# Editing a nanobody against a Knr4/Smi1-like protein

The target is a Knr4/Smi1-like domain-containing protein from Gammaproteobacteria: MSNIENLKHILNPPLDPLETDTDWDPVENQLGIKLPQDYKDFITSYGTGSVDSFLWIFNPFSKNQNINLFKCLETYREVFEYLDKNTSEIAIFSLFPAARGLLPFAATDNGDVLFWLVDGDPENWSIVINDARQDEYEKFDVSLVAFLTDILSNKLKSDVLPVGFPTENPSFRSIC

The starting binder is a nanobody, numbered sequentially along its chain: EVQLVESGGGLVQAGGSLRLSCVASGIKFPSPFMAWYRQPPGNERDWVATIAFGRTYYADSVKGRFTVSRDNAKNTLYLQMNSLEPEDTATYYCWDLMNDIWGQGTLVTVSS

Co-folded model of the target and the binder:
């Protein structure tokens, strides 16, 4: 509906968004699932960059390997496979494509990672935030754009995200 | 280009402490996936610790003695090493898993 328009009132999109594309079919074919429409709307409107110089939404079209959706997913799987083989610590969650697995879609400069809980209709996926400093996570039953809108307007608070985020005047910075 | 430079190594007596630093340059977004490895003399490179996905992970041999941290304003990853043992003697490397880039290493020697 107008979810992306609500976000645009709080977070000014760039005039020339970086690394955008209108053809999501190759992305979804490669993943083997459909992605939420509001995520696609976000990437189309904002492209590659950071929210408040802190939060990065992964972009499958980005050449920056640190924020490319596919590279991040690949690396996360490799890290978990390595840790599973080489440490006694056990992951407290399963990664996509496991049933009800977590799909990483964003990260912070503090190393916190945001995931979709891939369960049922993409429009209803929950957001999960893993705390970088402790063995804890938060779950939010909201879409990406609603999450950003509510966080940036202080209608929703996260115990994982730092007090200084968001700033008083949230901004998006295009960086490729 | 992304470059990683380790520092802080040196000679320390058993039971002592050192803090290693790994400074990343050429990157505006700190990699969320970084690790410390070590290579004892004449041996293979062994995993020490990883910071990934909002969590830190440690090899059993260093758990409780070593701590990974980062300072994003300085683009720096740290390894605090306490209660050092002669078996910790090695060249320590940081690794950026996202970019698949290794630093050149810093030598830590723990004497009896």
């Amino acid at each position: 509906m107008s979810n992306i328009e609500n976000l645009k009132h709080i977070l000014n999109p760039p005039l020339d968004p970086l690394e955008t594309d209108t053809d999501w079919d190759p992305v979804e074919n490669q993943l083997g699932i459909k992605l939420p429409q509001d995520y696609k709307d976000f990437i189309t409107s904002y492209g590659t960059g950071s929210v408040d110089s802190f939060l990065w939404i992964f972009n499958p079209f980005s050449k920056n390997q640190n924020i490319n959706l596919f590279k991040c997913l690949e690396t996360y799987r490799e890290v978990f496979e390595y840790l599973d083989k080489n440490t006694s610590e056990i992951a407290i969650f399963s990664l996509f494509p496991a049933a009800r697995g977590l799909l990483p879609f964003a990260a912070t400069d503090n190393g916190d990672v945001l995931f979709w809980l891939v369960d049922g209709d993409p429009e209803n996926w929950s957001i999960v935030i893993n705390d970088a400093r402790q063995d804890e996570y938060e779950k939010f039953d909201v879409s990406l754009v609603a999450f950003l809108t509510d966080i940036l307007s202080n209608k929703l608070k996260s115990d994982v995200l730092p007090v200084g985020f968001p700033t008083e005047n949230p901004s998006f910075r295009s960086i490729c | 280009e992304v470059q990683l430079v380790e520092s802080g190594g040196g000679l320390v007596q058993a039971g002592g402490s050192l803090r290693l630093s790994c400074v990343a340059s050429g990157i505006k977004f700190p990699s969320p996936f970084m690790a410390w490895y070590r290579q004892p003399p004449g041996n293979e490179r062994d995993w020490v610790a990883t910071i990934a996905f909002g969590r830190t992970y440690y090899a059993d041999s260093v758990k409780g003695r070593f701590t990974v941290s980062r300072d994003n304003a300085k683009n720096t990853l740290y390894l605090q090493m306490n209660s050092l043992e002669p078996e910790d003697t090695a060249t320590y490397y940081c690794w950026d898993l996202m970019n698949d880039i290794w630093g050149q290493g810093t030598l830590v020697t723990v004497s009896s």

The target site combines a helical face (Thr75, Tyr76, Val79, Phe80, Tyr82, Leu83), strand residues (Trp56, Phe58, Val113, Phe115) and loops bearing Asn66 and the acidic Glu89, Asp109 and Asp135. All structures and outcomes here are computed predictions and may differ from real binding. Each candidate is made from, and compared with, the best design so far, called the baseline.

## K28I

With K28I, predicted binding improves. In CDR1, the binder's Lys28 only grazes target Ile175, whereas Ile28 rests against Trp56, Ile175 and Cys176. A branched hydrocarbon probably suits this nonpolar patch better than a charged amine. The edit is carried forward.

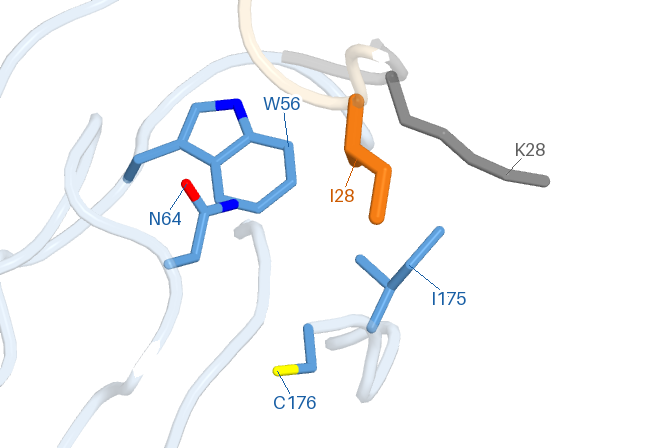
K28I beside target Trp56, Ile175 and Cys176, with the old side chain gray, the new one orange and target residues blue. These views use one predicted model apiece and draw its polar contacts as dashes; some don't hold up in repeat predictions, and the text doesn't count them.

## R55K

The prediction for R55K is no real change in binding. In CDR2, Arg55 forms a salt bridge with target Asp135, while Lys55 lies against that residue without one. The ion pair therefore seems dispensable in this setting. The baseline keeps arginine.

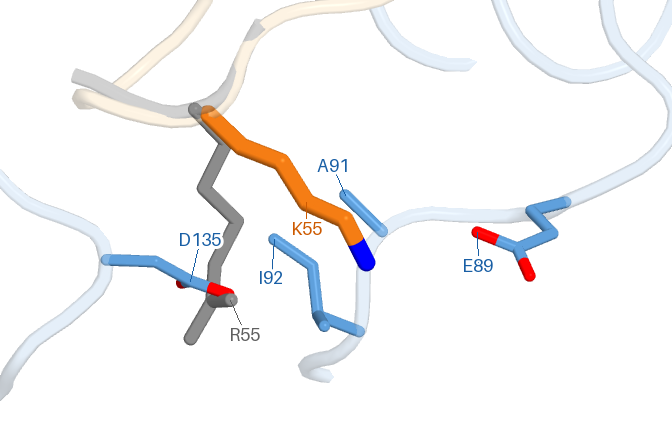
R55K near target Glu89 and Asp135, with the old binder overlaid on the new pose.

## T56K

Relative to the baseline, T56K lowers predicted affinity. Neither side chain at this CDR2 position holds a steady target contact. Elsewhere, binder Phe29 leaves target Thr108 and binder Lys63 loses its salt bridge to Glu89, so the cost may be indirect. The edit is not kept.

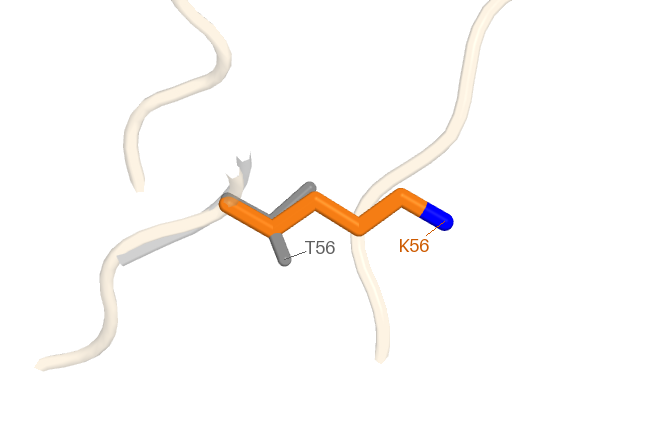
T56K with the old binder overlaid on the new pose and no target residue close enough to draw.

## P32H

For the P32H variant, modelled affinity holds steady. Pro32 in CDR1 brushes target Asn66, and His32 adds only a light touch on Ala107. Binder Gly54 gains a backbone hydrogen bond to target Gly111, perhaps offsetting lost packing by binder Ile28, Phe29 and Phe33. Proline stays.

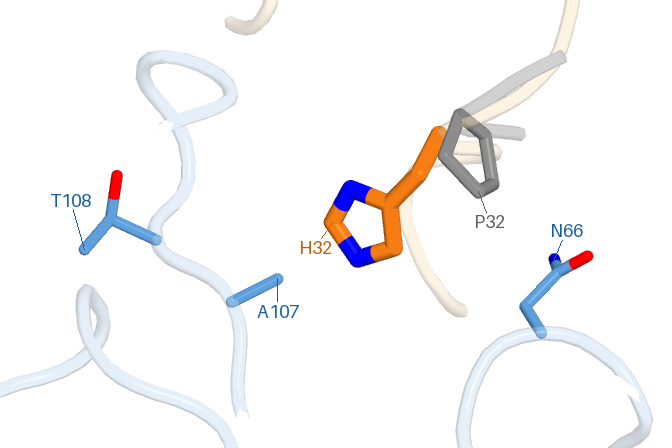
P32H near target Asn66, Ala107 and Thr108.

## R55Y

The R55Y mutant is predicted to bind more tightly than the baseline. It trades the salt bridge with target Asp135 for a glancing contact with Gln134. These contacts do not explain the gain, though they again suggest that charge is optional here. Tyr55 joins Ile28 in the baseline.

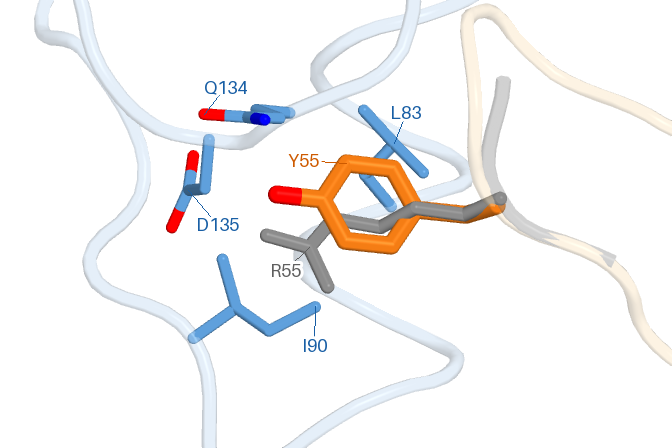
R55Y near target Leu83, Gln134 and Asp135, with the old binder overlaid on the new pose.

## P30H

With P30H, predicted binding suffers greatly. Pro30 in CDR1 skims target Asp109, and His30 skims both Asp109 and Asn66. So small a difference does not account for the loss. Proline may help shape the loop in this background, and it is retained.

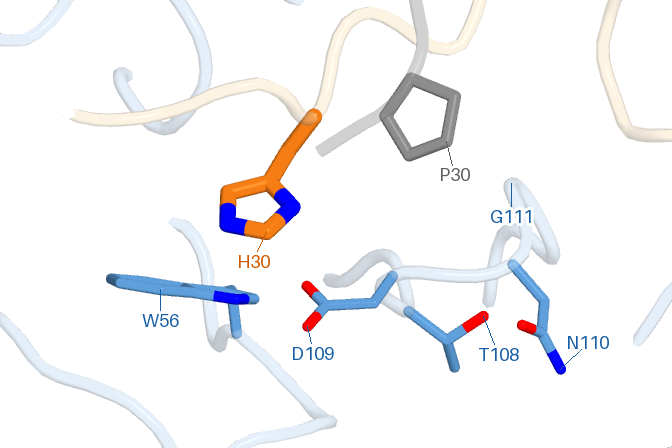
P30H near target Trp56, Asp109 and Asn110.

## Y55A

The predicted result for Y55A is much weaker binding. Ala55 sits against target Asp135 in place of tyrosine's light contact with Gln134, and the binder shifts. New contacts, including binder Phe53 with target Phe93, do not compensate. Since arginine, lysine and tyrosine all serve at position 55, side-chain size may help hold the pose. Tyrosine stays.

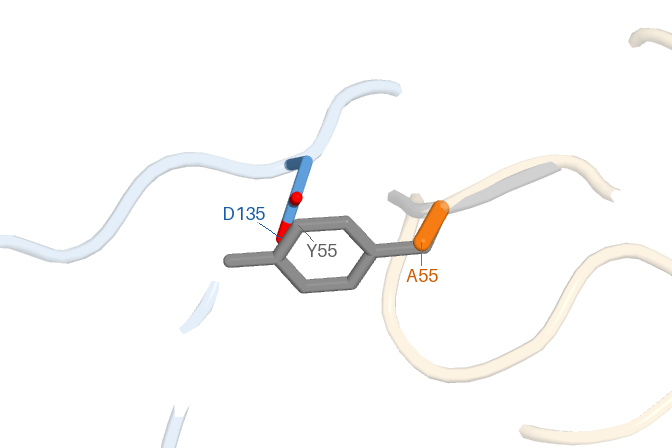
Y55A beside target Asp135, with the old binder overlaid on the new pose.

## M98E

Relative to the baseline, M98E sharply lowers predicted affinity. Met98 in CDR3 lies against target Asn66 and Thr75, but the glutamate variant cannot be placed reliably on the target. A carboxylate is plausibly costly to bury where a flexible, uncharged chain fits. The edit is rejected.

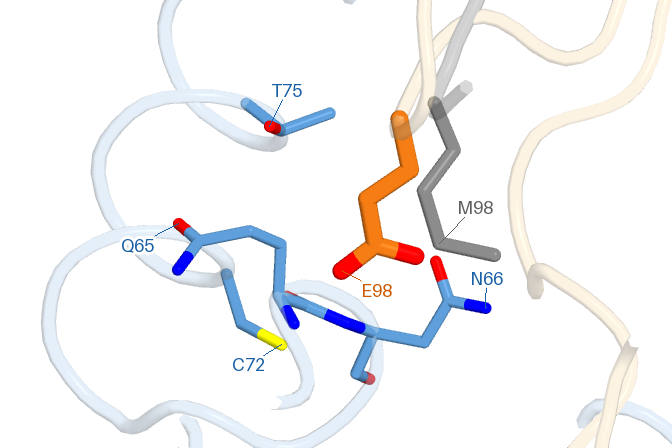
M98E near target Asn66, Cys72 and Thr75.

## I28S/P32S/M98F

For the I28S/P32S/M98F variant, modelled affinity declines steeply, and no dependable binding mode emerges. Serine removes the hydrocarbon that binder Ile28 sets against target Trp56, and phenylalanine puts a rigid ring where Met98 meets target Asn66 and Thr75. Binder Pro32 has no steady contact to lose. The cost cannot be assigned to any one edit, and none is kept.

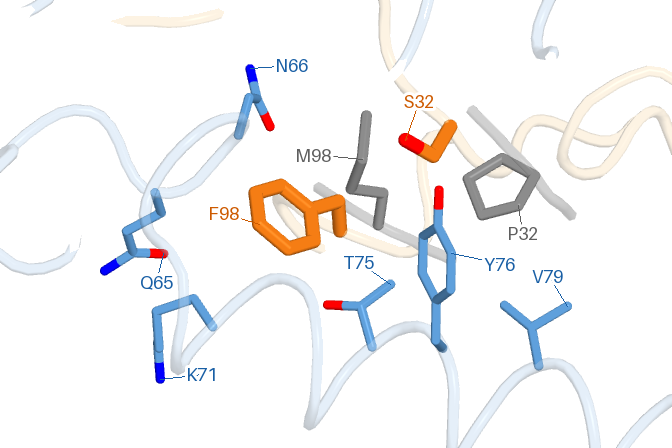
M98F and P32S near target Asn66, Thr75, Tyr76 and Val79.

## I28V/P32I/F53I

The I28V/P32I/F53I mutant is expected to bind far more weakly than the baseline, and its position on the target is uncertain. The edits shorten the side chain facing target Trp56, free the CDR1 backbone from a proline, and remove the CDR2 ring that contacts target Tyr76 and Val113. Nonpolar character alone seems insufficient, although the individual effects are unresolved. The baseline stands.

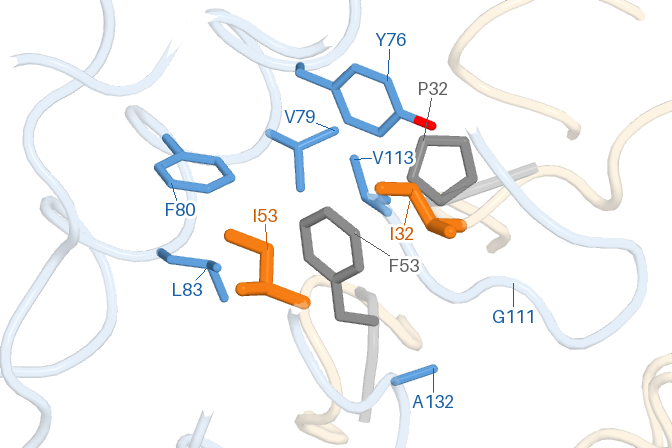
F53I and P32I near target Tyr76, Phe80 and Val113, with the variant overlaid on the earlier design's pose.

## P30H/Y55K/T56K

With P30H/Y55K/T56K, predicted binding improves. The binder settles into a different pose. Where Pro30 only skimmed target Asp109, His30 nestles against Phe58, Asn66 and Ala107 and hydrogen-bonds to the Asn66 backbone. Lys55 replaces tyrosine's faint contact with salt bridges to target Glu89 and Asp135, while Lys56 just reaches Arg133. Binder Phe53 gains a backbone hydrogen bond to target Asn130, and binder Phe29 leaves Asn66 and Ile67.

Individually, P30H and T56K are unfavorable, and lysine at 55 only matches arginine. The benefit thus appears to depend on the combination and its new pose. All three edits are carried forward.

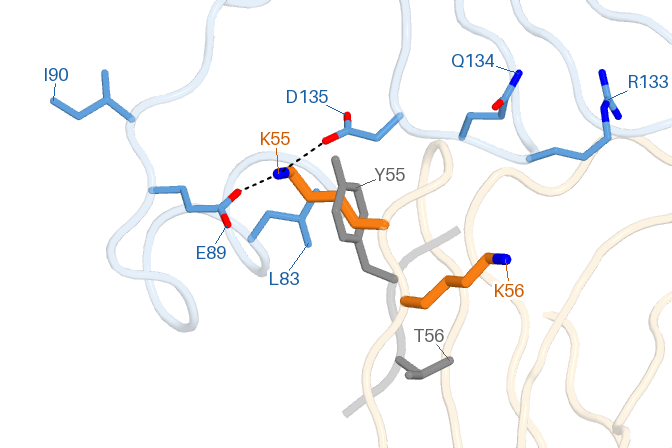
Y55K and T56K near target Glu89, Arg133 and Asp135.

## F29T

The expected result for F29T is better binding. Phe29 in CDR1 now makes only marginal contact with target Thr108 and Asp109. Thr29 hydrogen-bonds to Asp109, with the backbones of both residues taking part, and binder Met98 gains contact with target Cys72. A small hydroxyl-bearing residue seems better matched to this polar loop than an underused ring. The edit enters the baseline.

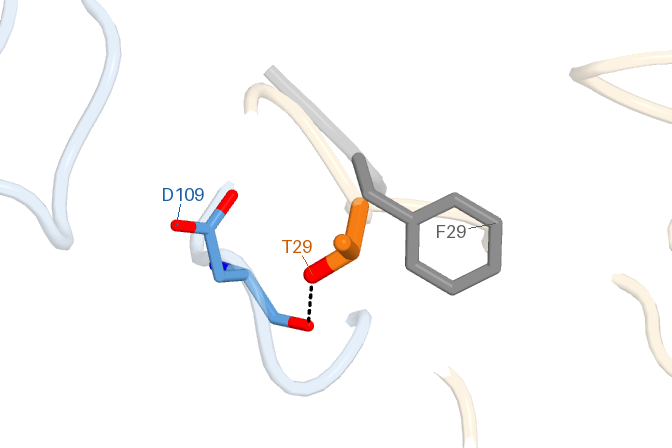
F29T beside target Asp109.

## Y57L

Relative to the baseline, Y57L raises predicted affinity. Tyr57 in CDR2 contacts target Leu83 and Thr87, whereas Leu57 contacts Asn86 and Thr87. Binder Phe53 and Lys55 now reach Leu83, suggesting that the smaller residue lets the loop sit closer to the helix. Binder Thr29 adds a hydrogen bond to target Asp109, though contacts with target Val79 and Ala132 made by binder Leu97 and Arg70 are lost. Leucine is kept.

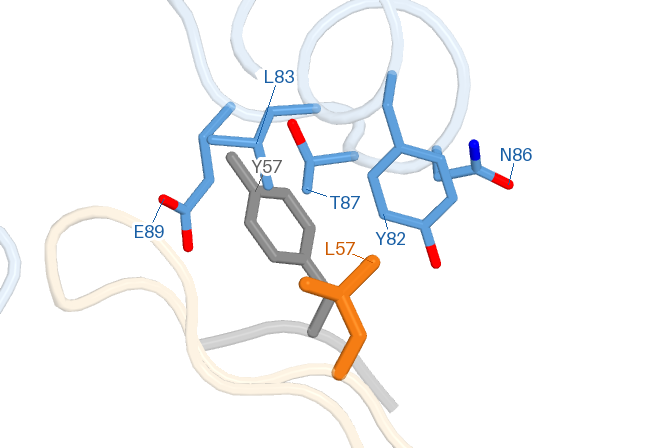
Y57L near target Leu83, Asn86 and Thr87.

## I28T/K55T/M98F

For the I28T/K55T/M98F variant, modelled affinity falls steeply, and no reliable complex is found. Thr28 brings a hydroxyl to the spot where isoleucine meets target Trp56, Asn66 and Ile67. Thr55 lacks the length and charge to bridge target Glu89 and Asp135, and Phe98 replaces the methionine fitted among target Asn66, Cys72, Thr75 and Tyr76. Any of these could contribute, and none is retained.

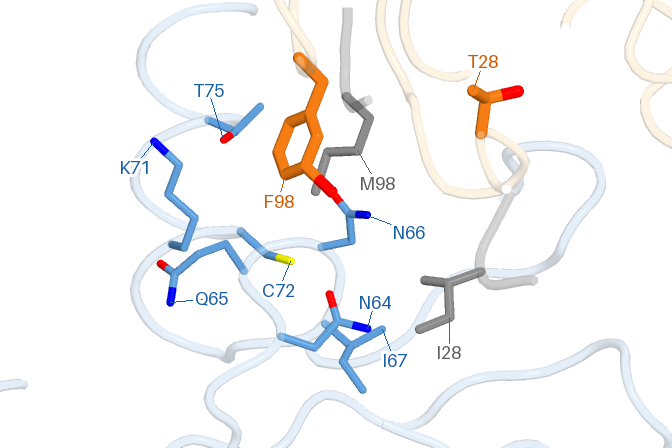
M98F and I28T near target Asn66, Ile67, Cys72 and Thr75.

## T50V/F53W/L57I

The T50V/F53W/L57I mutant is predicted to bind much less tightly than the baseline. All three edits lie in CDR2. Val50 meets target Leu83, where threonine only brushed Tyr82. Trp53 reaches target Phe93 and Leu95 but gives up Val79 and Leu83, and position 57 moves from target Asn86 and Thr87 to Glu89 and Ile90. As the pose shifts, CDR1 loses contact with target Ile67 and Ile175, along with a hydrogen bond to Asp109. The reshaped CDR2 may pull CDR1 out of place, but no single edit can be blamed. The baseline is unchanged.

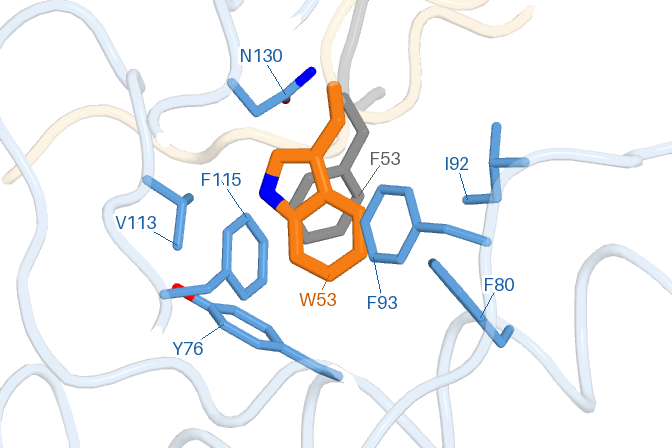
F53W among target Tyr76, Phe80, Phe93, Val113 and Phe115.

## The resulting design

The best design carries K28I/F29T/P30H/R55K/T56K/Y57L. It is predicted to bind far better than the starting nanobody, with a confidently modelled interface.

Its sequence is: EVQLVESGGGLVQAGGSLRLSCVASGIITHSPFMAWYRQPPGNERDWVATIAFGKKLYADSVKGRFTVSRDNAKNTLYLQMNSLEPEDTATYYCWDLMNDIWGQGTLVTVSS

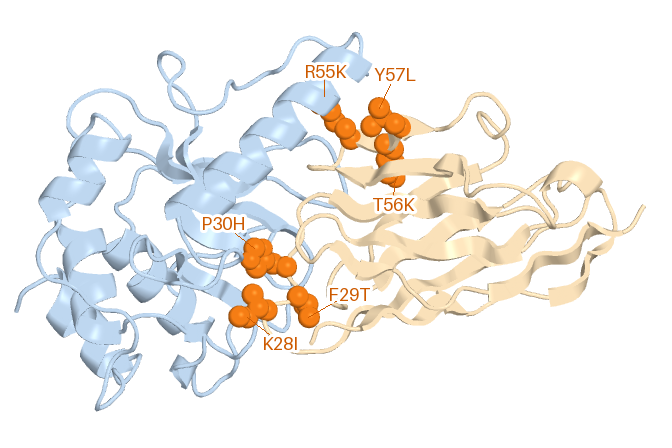
The whole final complex, with the target pale blue, the binder pale orange and side chains that differ from the start as orange spheres.

## What the target asks of a binder

The predictions favor a nonpolar center built on binder Phe53, which sits among target Tyr76, Val79, Phe80, Leu83, Val113 and Phe115 and bonds through its backbone to Asn130. Nearby, they favor leucine over tyrosine at binder position 57 and a large side chain at 55, where lysine pairs with target Glu89 and Asp135 in the final pose.

In CDR1, the preferred residues are a hydrophobic Ile28 against target Trp56 and a small polar Thr29 at Asp109. Binder His30, against target Phe58 and Asn66, is favored only in company with Lys55 and Lys56. In CDR3, the flexible, uncharged Met98 suits the surface around target Cys72 and Thr75.

The predictions disfavor alanine at binder position 55, glutamate at 98, and P30H or T56K alone. Polar residues at 28, phenylalanine at 98 and replacements for Phe53 also warrant caution, although they appear only in combined edits. Added contacts in one loop are not expected to help if the other loops lose their seating.